# Designing an antibody Fv against IscR

The target was the HTH-type transcriptional regulator IscR: MQLTTKGRYAVTAMLDLASNDTGKPITLDIISQRQNISLSYLEQLFAKLRRADLVKSVRGPGGGYLLDAQAKDISLSQIIEAVDENIDLRRCKGMGSGCNNGRQCISHQLWCDVSEQIRDFLSGRTLQMVIDNHETKGQK

The starting Fv, numbered sequentially along each chain: VH: QVQLKESGPGILQPSQTLSLTCSFSGFSLSTDGVHISWIRQPSGKGLEWLAHIFWNDYEYYNPSLKSRLKISKDTSNNQVFLKITSVDTADTATYYCVQYPSNYWGQGTSVTVSS VL: DIVLTQSPGSLAVSLGQRATISCRASESLYRLGANNLHWYQQKPGQPPKLLIYRASNRASGIPDRFSGSGSRTDFTLTINPVEADDVATYYCQQYDPLRTTFGAGTKLEIK

This is the structural model for those sequences.
Amino acid sequence: MQLTTKGRYAVTAMLDLASNDTGKPITLDIISQRQNISLSYLEQLFAKLRRADLVKSVRGPGGGYLLDAQAKDISLSQIIEAVDENIDLRRCKGMGSGCNNGRQCISHQLWCDVSEQIRDFLSGRTLQMVIDNHETKGQK
Amino acid sequence: QVQLKESGPGILQPSQTLSLTCSFSGFSLSTDGVHISWIRQPSGKGLEWLAHIFWNDYEYYNPSLKSRLKISKDTSNNQVFLKITSVDTADTATYYCVQYPSNYWGQGTSVTVSS
Amino acid sequence: DIVLTQSPGSLAVSLGQRATISCRASESLYRLGANNLHWYQQKPGQPPKLLIYRASNRASGIPDRFSGSGSRTDFTLTINPVEADDVATYYCQQYDPLRTTFGAGTKLEIK
């Protein structure tokens, strides 16, 4: 599994940004405090998120970050891809279709199928869906 | 034994509202991650995606057509609906409903908008 | 919108020979270690049938003579050897659960 701290923190930071959106920019320092993620790490993640057009920066006093699209249109897969993570559970690790002298191992198709389900899950979820589900379950 | 079947008016006149129904079996639209799509194909031409509706009620539309489209569902009766307002002859096509992520297609229903 | 450009528009190939169909995307389709590009076969009067998913994976029941290759923006469907049953129109699709688009299609005929 290649979904690591980078992907988890990027999703967490984006959820914080979306959940606290009042139309005013939010600083990374505030997100760092709320989510217990180091400020320097958030700066690295947000540089990548901005290059992927998922967030926009506002300079100067009262500056910070805003979402650069609606939360309903930002999938979890876009966030994870933006911070350079991938999902590939195959033992070949990108060796195409083979890992035993160019042949597929006995479990190759199994790990392809699992990877596909994870991709489908992450691609079919948006920031807004996660927020709405949390509010519903949290109230119950 | 997933099955999807589209139904519609066959023929309608310009400016009318096209109403389509997708009736399905062999899966539930309540299942996490499942969605139904509408895709159309004019005779002799390519495929055009229209809309998705998800198990959790989220709706997504082709931006070029979204002002005329409304997708909806009746989960208890295993049906998904599509409305296209203000039709013209460019809306003449075969209309398909498709289940994702499993990629099951209905047989399609032919709709003609006659002038 | 992601634009998919298929070439050629039509193709005539002798039985037993190789057919090659191209699909070019206006932006990379690589997501989370896989390419969101799928290939379909459609015969007249029938819905499209999935051949290849995620650029290179054959769908269930699809014979080995169908193969997909390519990555990011450039993709190829190869049919080798071509058989009479392969007369159809072939489409590429980029699939994103939030949005999807299709190529214009490539007609395959037997010469």

Every structure and outcome here came from a model's prediction, and none from an experiment.

## The heavy-chain aromatics and the light-chain loops

The first round tried heavy Y58->E + light R54->Y, and this variant was predicted to bind far less tightly than the starting design, which remained the template. Heavy Y58 had rested against the target's Q128 and M129 and hydrogen-bonded to D132, while light R54 had formed salt bridges with E116 and D120. The variant could not be placed reliably on IscR. Glutamate may have been repelled by D132, and tyrosine lacked the charge to pair with the other acids.

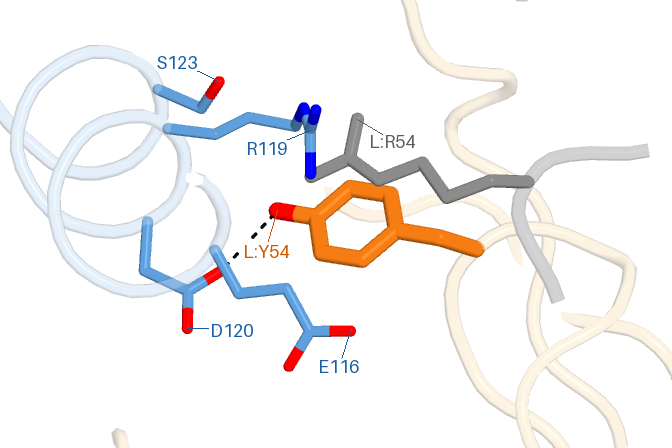
Light R54->Y near IscR's E116, R119, D120 and S123, with the old side chain in gray, the new one in orange and target residues in blue. In every panel, a dashed line is a polar contact in that particular model; the description keeps to bonds found in a majority of the models.

As far as predicted binding went, heavy W55->F + light L98->S in round two was very detrimental. Heavy W55, in CDR-H2, had leaned on the target's R125, and light L98, in CDR-L3, on T126. Both substitutions removed nonpolar surface, a plausible cost, although no dependable complex emerged to confirm it.

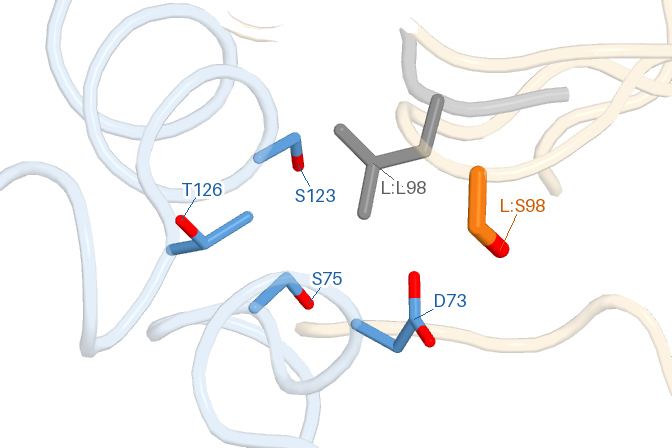
Light L98->S beside target D73, S75, S123 and T126.

With heavy N56->D + light Y30->G + light P97->L in round three, the binder ended up binding much worse in the model. Heavy N56 had touched the target's M129, light Y30 had grazed E81 and N86, and light P97 had sat against S123 and G124. The new arrangement was unresolved, but trading away a tyrosine and a proline could have loosened both light-chain loops.

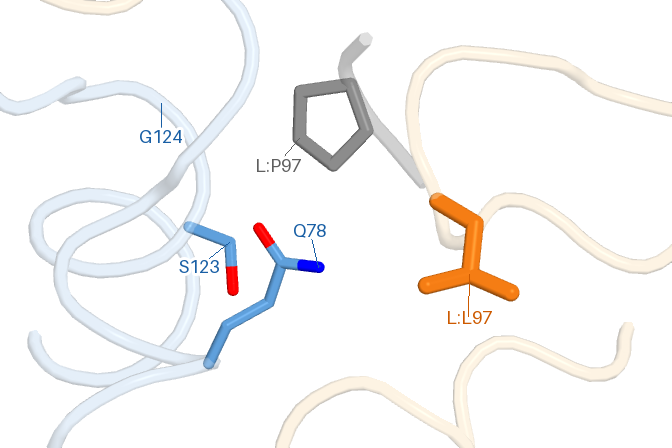
Light P97->L, overlaid on the earlier pose, with target Q78, S123 and G124.

Round four set heavy Y60->F + heavy P101->R + light G33->F against the template, and the predicted advantage went heavily to the template. Heavy Y60 had hydrogen-bonded to the backbone of the target's K72, presumably through the hydroxyl that phenylalanine lacks. Heavy P101 had only brushed D120, and light G33 had skimmed N86, I87 and R119. With the variant's position uncertain, it was unclear whether the missing hydroxyl or the added bulk mattered more.

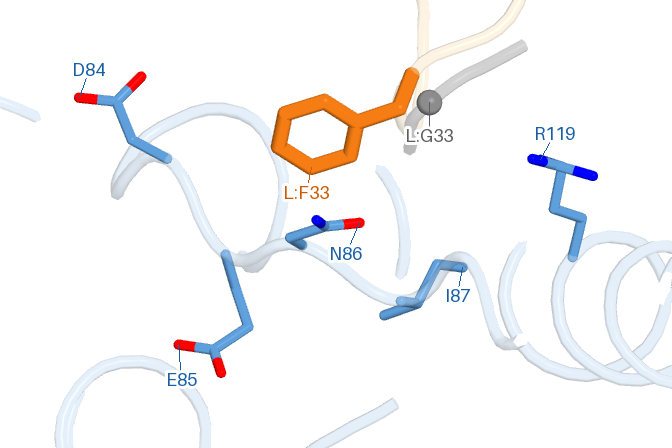
Light G33->F by target D84 through I87 and R119.

The heavy Y58->W + light G33->T variant of round five was expected to bind far less tightly than the template. It too lacked a trustworthy pose. Tryptophan kept an aromatic ring for the target's Q128 and M129 but may not have reproduced tyrosine's bond to D132. Threonine, branched close to the backbone, may also have suited CDR-L1 poorly.

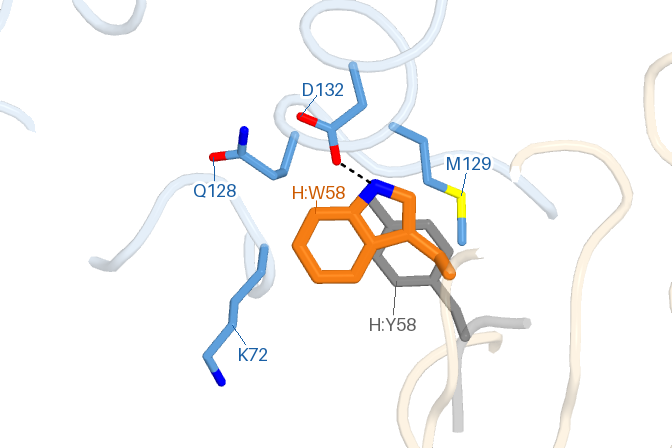
Heavy Y58->W among target K72, Q128, M129 and D132.

## CDR-L1 and the surface around I87

In round six, heavy D32->N + heavy Y60->D + light L32->R was highly detrimental to computed binding. Light L32 had nestled among the target's S77, I80, E81, I87, R119 and L122, with its backbone hydrogen-bonded to E81, I87 and R119. Arginine probably fitted badly in this partly hydrophobic pocket beside R119, though the model settled on no pose. The variant also gave up the charge behind heavy D32's salt bridge to R125, and the tyrosine that reached K72.

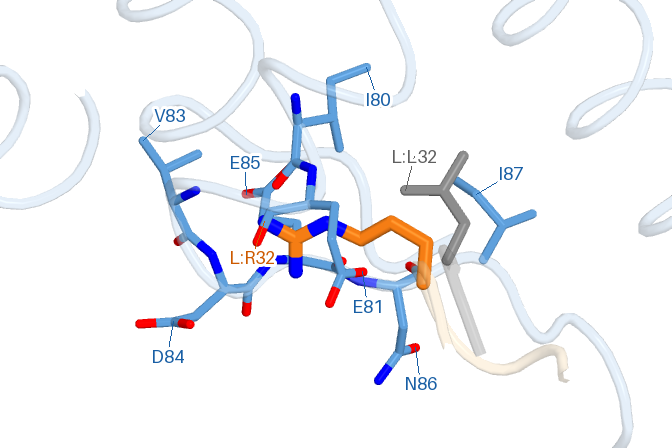
Light L32->R, superimposed on the earlier pose, with target I80, E81 and V83 through I87.

Round seven brought heavy F54->H + light G33->Q, which left the binder with better predicted binding and became the new template. Where glycine had made only glancing contact, light Q33 hydrogen-bonded to the backbone of the target's E85 and I87 and lay against N86 and D88. Glutamine's flexible arm and amide tip suit an exposed loop backbone, which phenylalanine and threonine could not have engaged in the same way.

Heavy F54 had just grazed the target's G124, and H54 held no consistent contact. Elsewhere, light R31 now met S77 and E81, and light L98 reached D73. The contacts pointed toward glutamine as the useful substitution, but it was never tested alone.

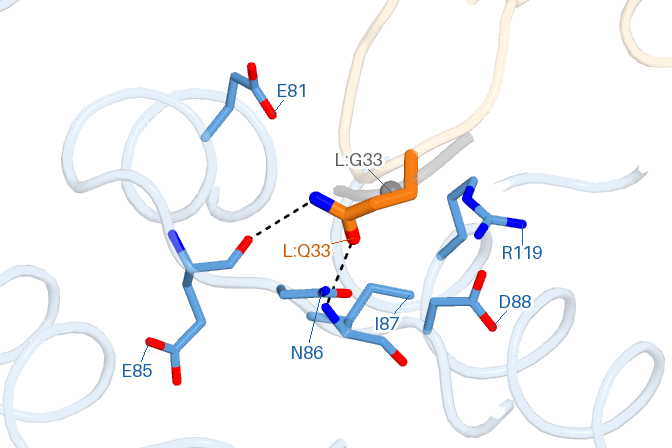
Light G33->Q with target E81, E85 through D88 and R119.

Round eight compared heavy Y60->F + light R31->I + light R54->Y with this template, and the prediction strongly favored the template. Heavy F60 still touched the target's M129 but lost the bond to K72. Light I31 lay along S77, Q78 and E81 without arginine's hydrogen bond to S77. Light Y54 offered a hydrogen bond to D120 in place of salt bridges to E116 and D120, and light L98 slipped off D73. These polar losses apparently outweighed removing light R54's positive charge from beside R119.

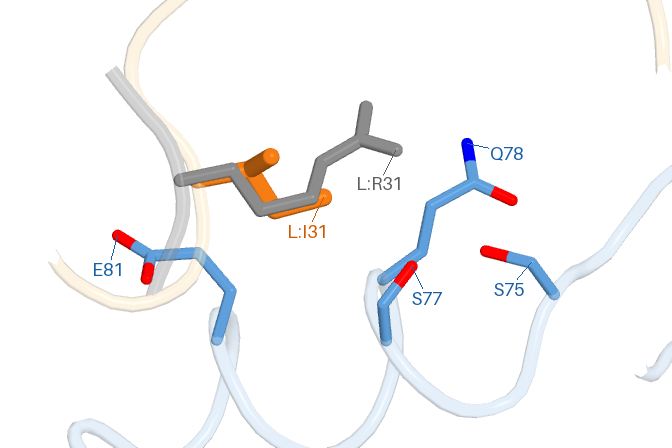
Light R31->I next to target S75, S77, Q78 and E81.

## CDR-H1, D120 and the light-chain pocket

The heavy H35->R + heavy I36->L + heavy E59->K variant of round nine was predicted to bind more tightly than the template, and replaced it. None of the original residues had kept steady contact with IscR, and neither did heavy L36 or K59. Heavy R35, longer than histidine and reliably positive, formed a salt bridge with the target's D120.

Light R54 lost its own bridge to D120, so that acid effectively changed partners. Meanwhile heavy H54 settled against the target's M129, and heavy P101 against D120. The gain may have come from this wider reseating, and could not be credited to arginine alone.

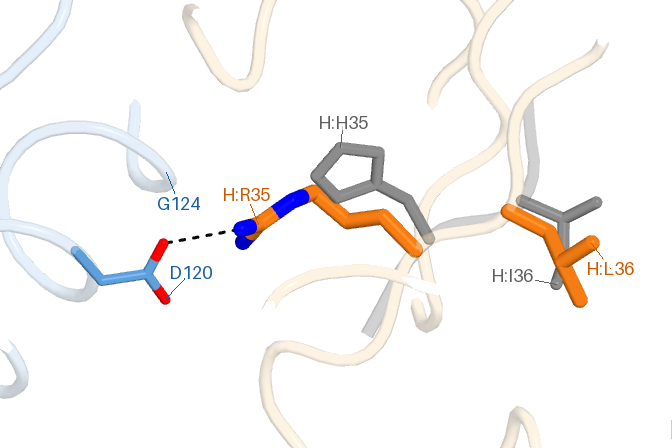
Heavy H35->R + heavy I36->L near target D120 and G124.

For modelled binding, round ten's heavy D32->N + light R31->Y + light L32->F was detrimental. Heavy N32 reduced the salt bridge with the target's R125 to a hydrogen bond. Light F32 stayed in the pocket and retained the backbone bonds to E81 and R119, but no longer nestled against E81. Light Y31 added hydrogen bonds to S75, S77 and the Q78 backbone. Those additions seemingly did not make up for the lost charge pairing or the altered fit.

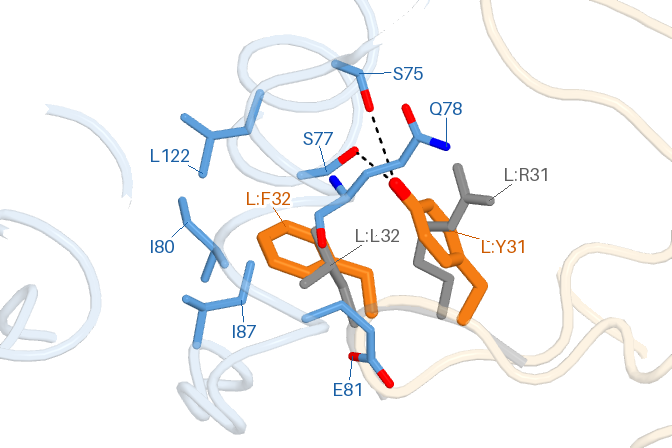
Light L32->F + light R31->Y among target S75, S77, Q78, I80, E81, I87 and L122.

## CDR-H2, CDR-H3 and the surface from D120 to D132

After heavy Y60->K + heavy P101->D in round eleven, the binder was predicted to bind much worse. The model found no convincing placement. Heavy Y60 had bonded to the backbone of the target's K72, and P101 had rested on D120, so each substitution risked putting like charges together.

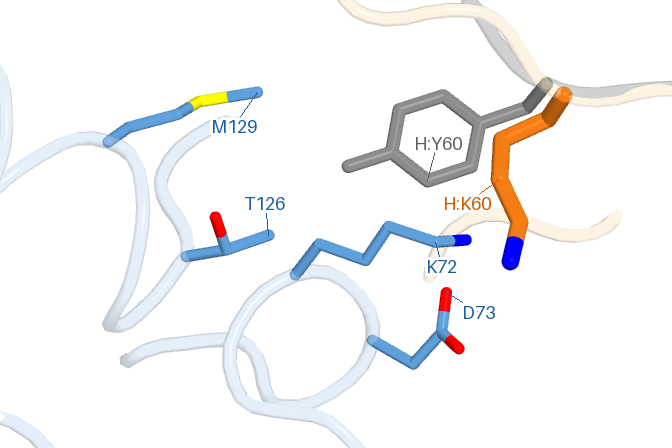
Heavy Y60->K, laid over the earlier pose, with target K72, D73, T126 and M129.

In round twelve, heavy G33->D + heavy Y58->S + heavy Y60->T faced the template, which kept a large computed advantage. Heavy S58 still touched the target's M129 but lost tyrosine's hydrogen bonds to D132 and the Q128 backbone. Heavy T60 made no lasting contact, and H54 came off M129. Hydroxyls on short side chains apparently lacked the necessary reach.

Unlike the glycine that had skimmed the target's R125, heavy D33 formed a salt bridge with it. However, heavy D32 lost its bridge to the same arginine, and the new acid sat close to D120.

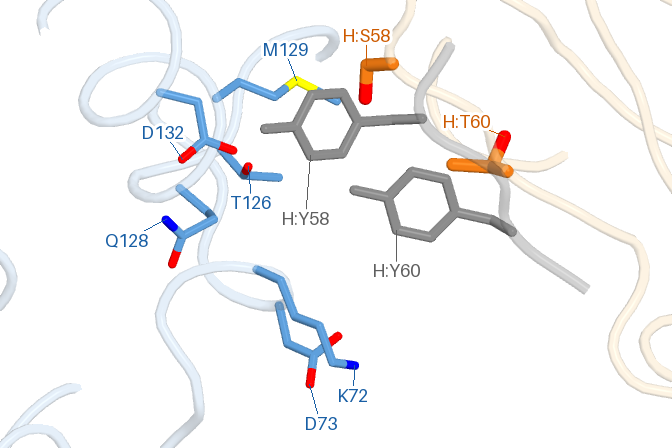
Heavy Y58->S + heavy Y60->T with target K72, D73, T126, Q128, M129 and D132.

Round thirteen's heavy G33->A + heavy Y58->D + light A34->P variant was expected to bind far less tightly than the template. Its pose was undetermined. Aspartate removed the ring from the target's Q128 and M129 and, like glutamate earlier, put an acid near D132. Heavy G33 had lain near R125 and light A34 against R119, and replacing either could have strained its loop.

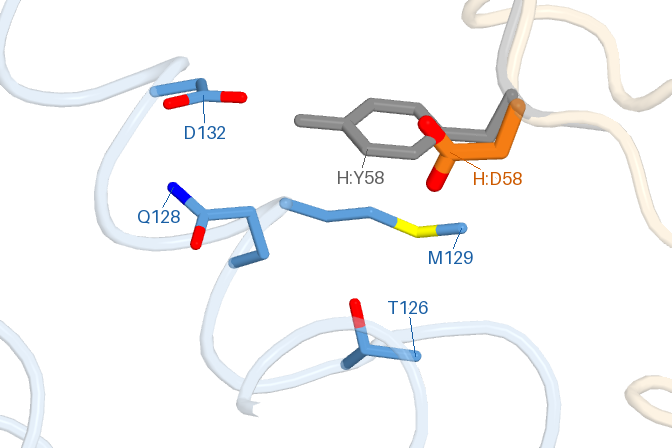
Heavy Y58->D, overlaid on the earlier pose, with target T126, Q128, M129 and D132.

Heavy R35->P + heavy P101->E + light P97->D, in round fourteen, was severely detrimental to predicted binding. It removed the arginine paired with the target's D120, introduced an acid beside that same residue, and replaced the proline resting on S123 and G124. Repulsion and altered loop shapes were both plausible causes, but there was no reliable structure to distinguish them.

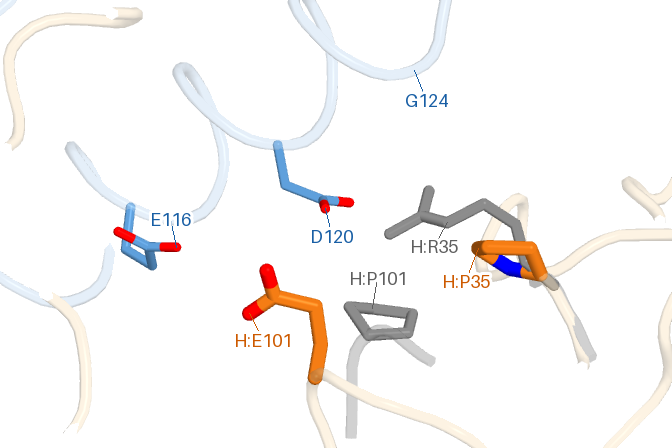
Heavy P101->E + heavy R35->P, superimposed on the earlier pose, with target E116, D120 and G124.

With heavy D32->R + heavy N56->P + heavy Y60->F in round fifteen, the binder ended up far worse in the prediction. Heavy R32 lost the salt bridge to the target's R125 and sat near the similarly charged K137. Heavy P56 lost asparagine's faint contact with M129. Heavy F60 touched M129 but again could not bond to the K72 backbone.

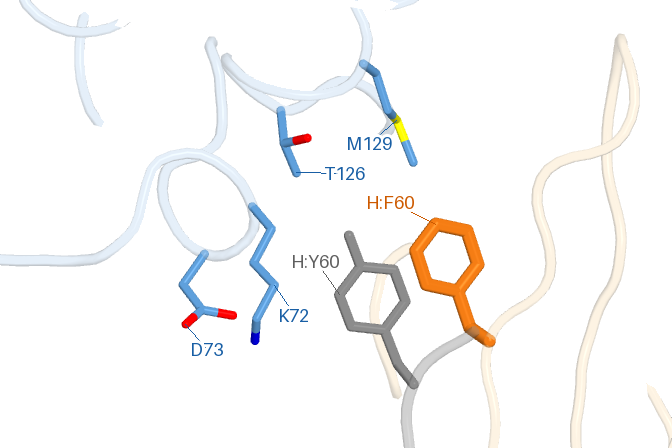
Heavy Y60->F beside target K72, D73, T126 and M129.

## The interface as a whole

The best design was the round-nine template, carrying heavy H35->R + I36->L + F54->H + E59->K and light G33->Q. It was predicted to bind far better than the start, with moderate confidence in the modelled interface.

Its sequence was: VH: QVQLKESGPGILQPSQTLSLTCSFSGFSLSTDGVRLSWIRQPSGKGLEWLAHIHWNDYKYYNPSLKSRLKISKDTSNNQVFLKITSVDTADTATYYCVQYPSNYWGQGTSVTVSS VL: DIVLTQSPGSLAVSLGQRATISCRASESLYRLQANNLHWYQQKPGQPPKLLIYRASNRASGIPDRFSGSGSRTDFTLTINPVEADDVATYYCQQYDPLRTTFGAGTKLEIK

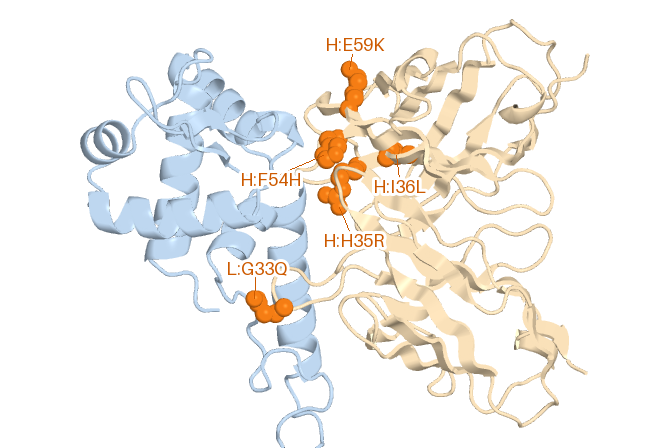
The final complex, with IscR in pale blue, the binder in pale orange and side chains that differ from the start as orange spheres.

On the light chain, the predictions favored leucine at 32 for the pocket around the target's I80, I87 and L122, and glutamine at 33 for the backbone of E85 and I87. Arginine at 31 lay along S77 and E81, while compact nonpolar A34, P97 and L98 covered R119 and the stretch around S123 and T126.

They also favored complementary charges: heavy D32 for the target's R125, heavy R35 for D120 and light R54 for E116. Heavy W55 gave R125 a broad aromatic face, and tyrosines at heavy 58 and 60 combined reach with hydrogen bonding to Q128, D132 and K72.

The predictions disfavored variants that replaced either tyrosine, put arginine or phenylalanine at light 32, broke these charge pairs without replacing them, or brought acids near the target's D120 or D132. Because every round combined substitutions, these preferences remained inferences about individual positions.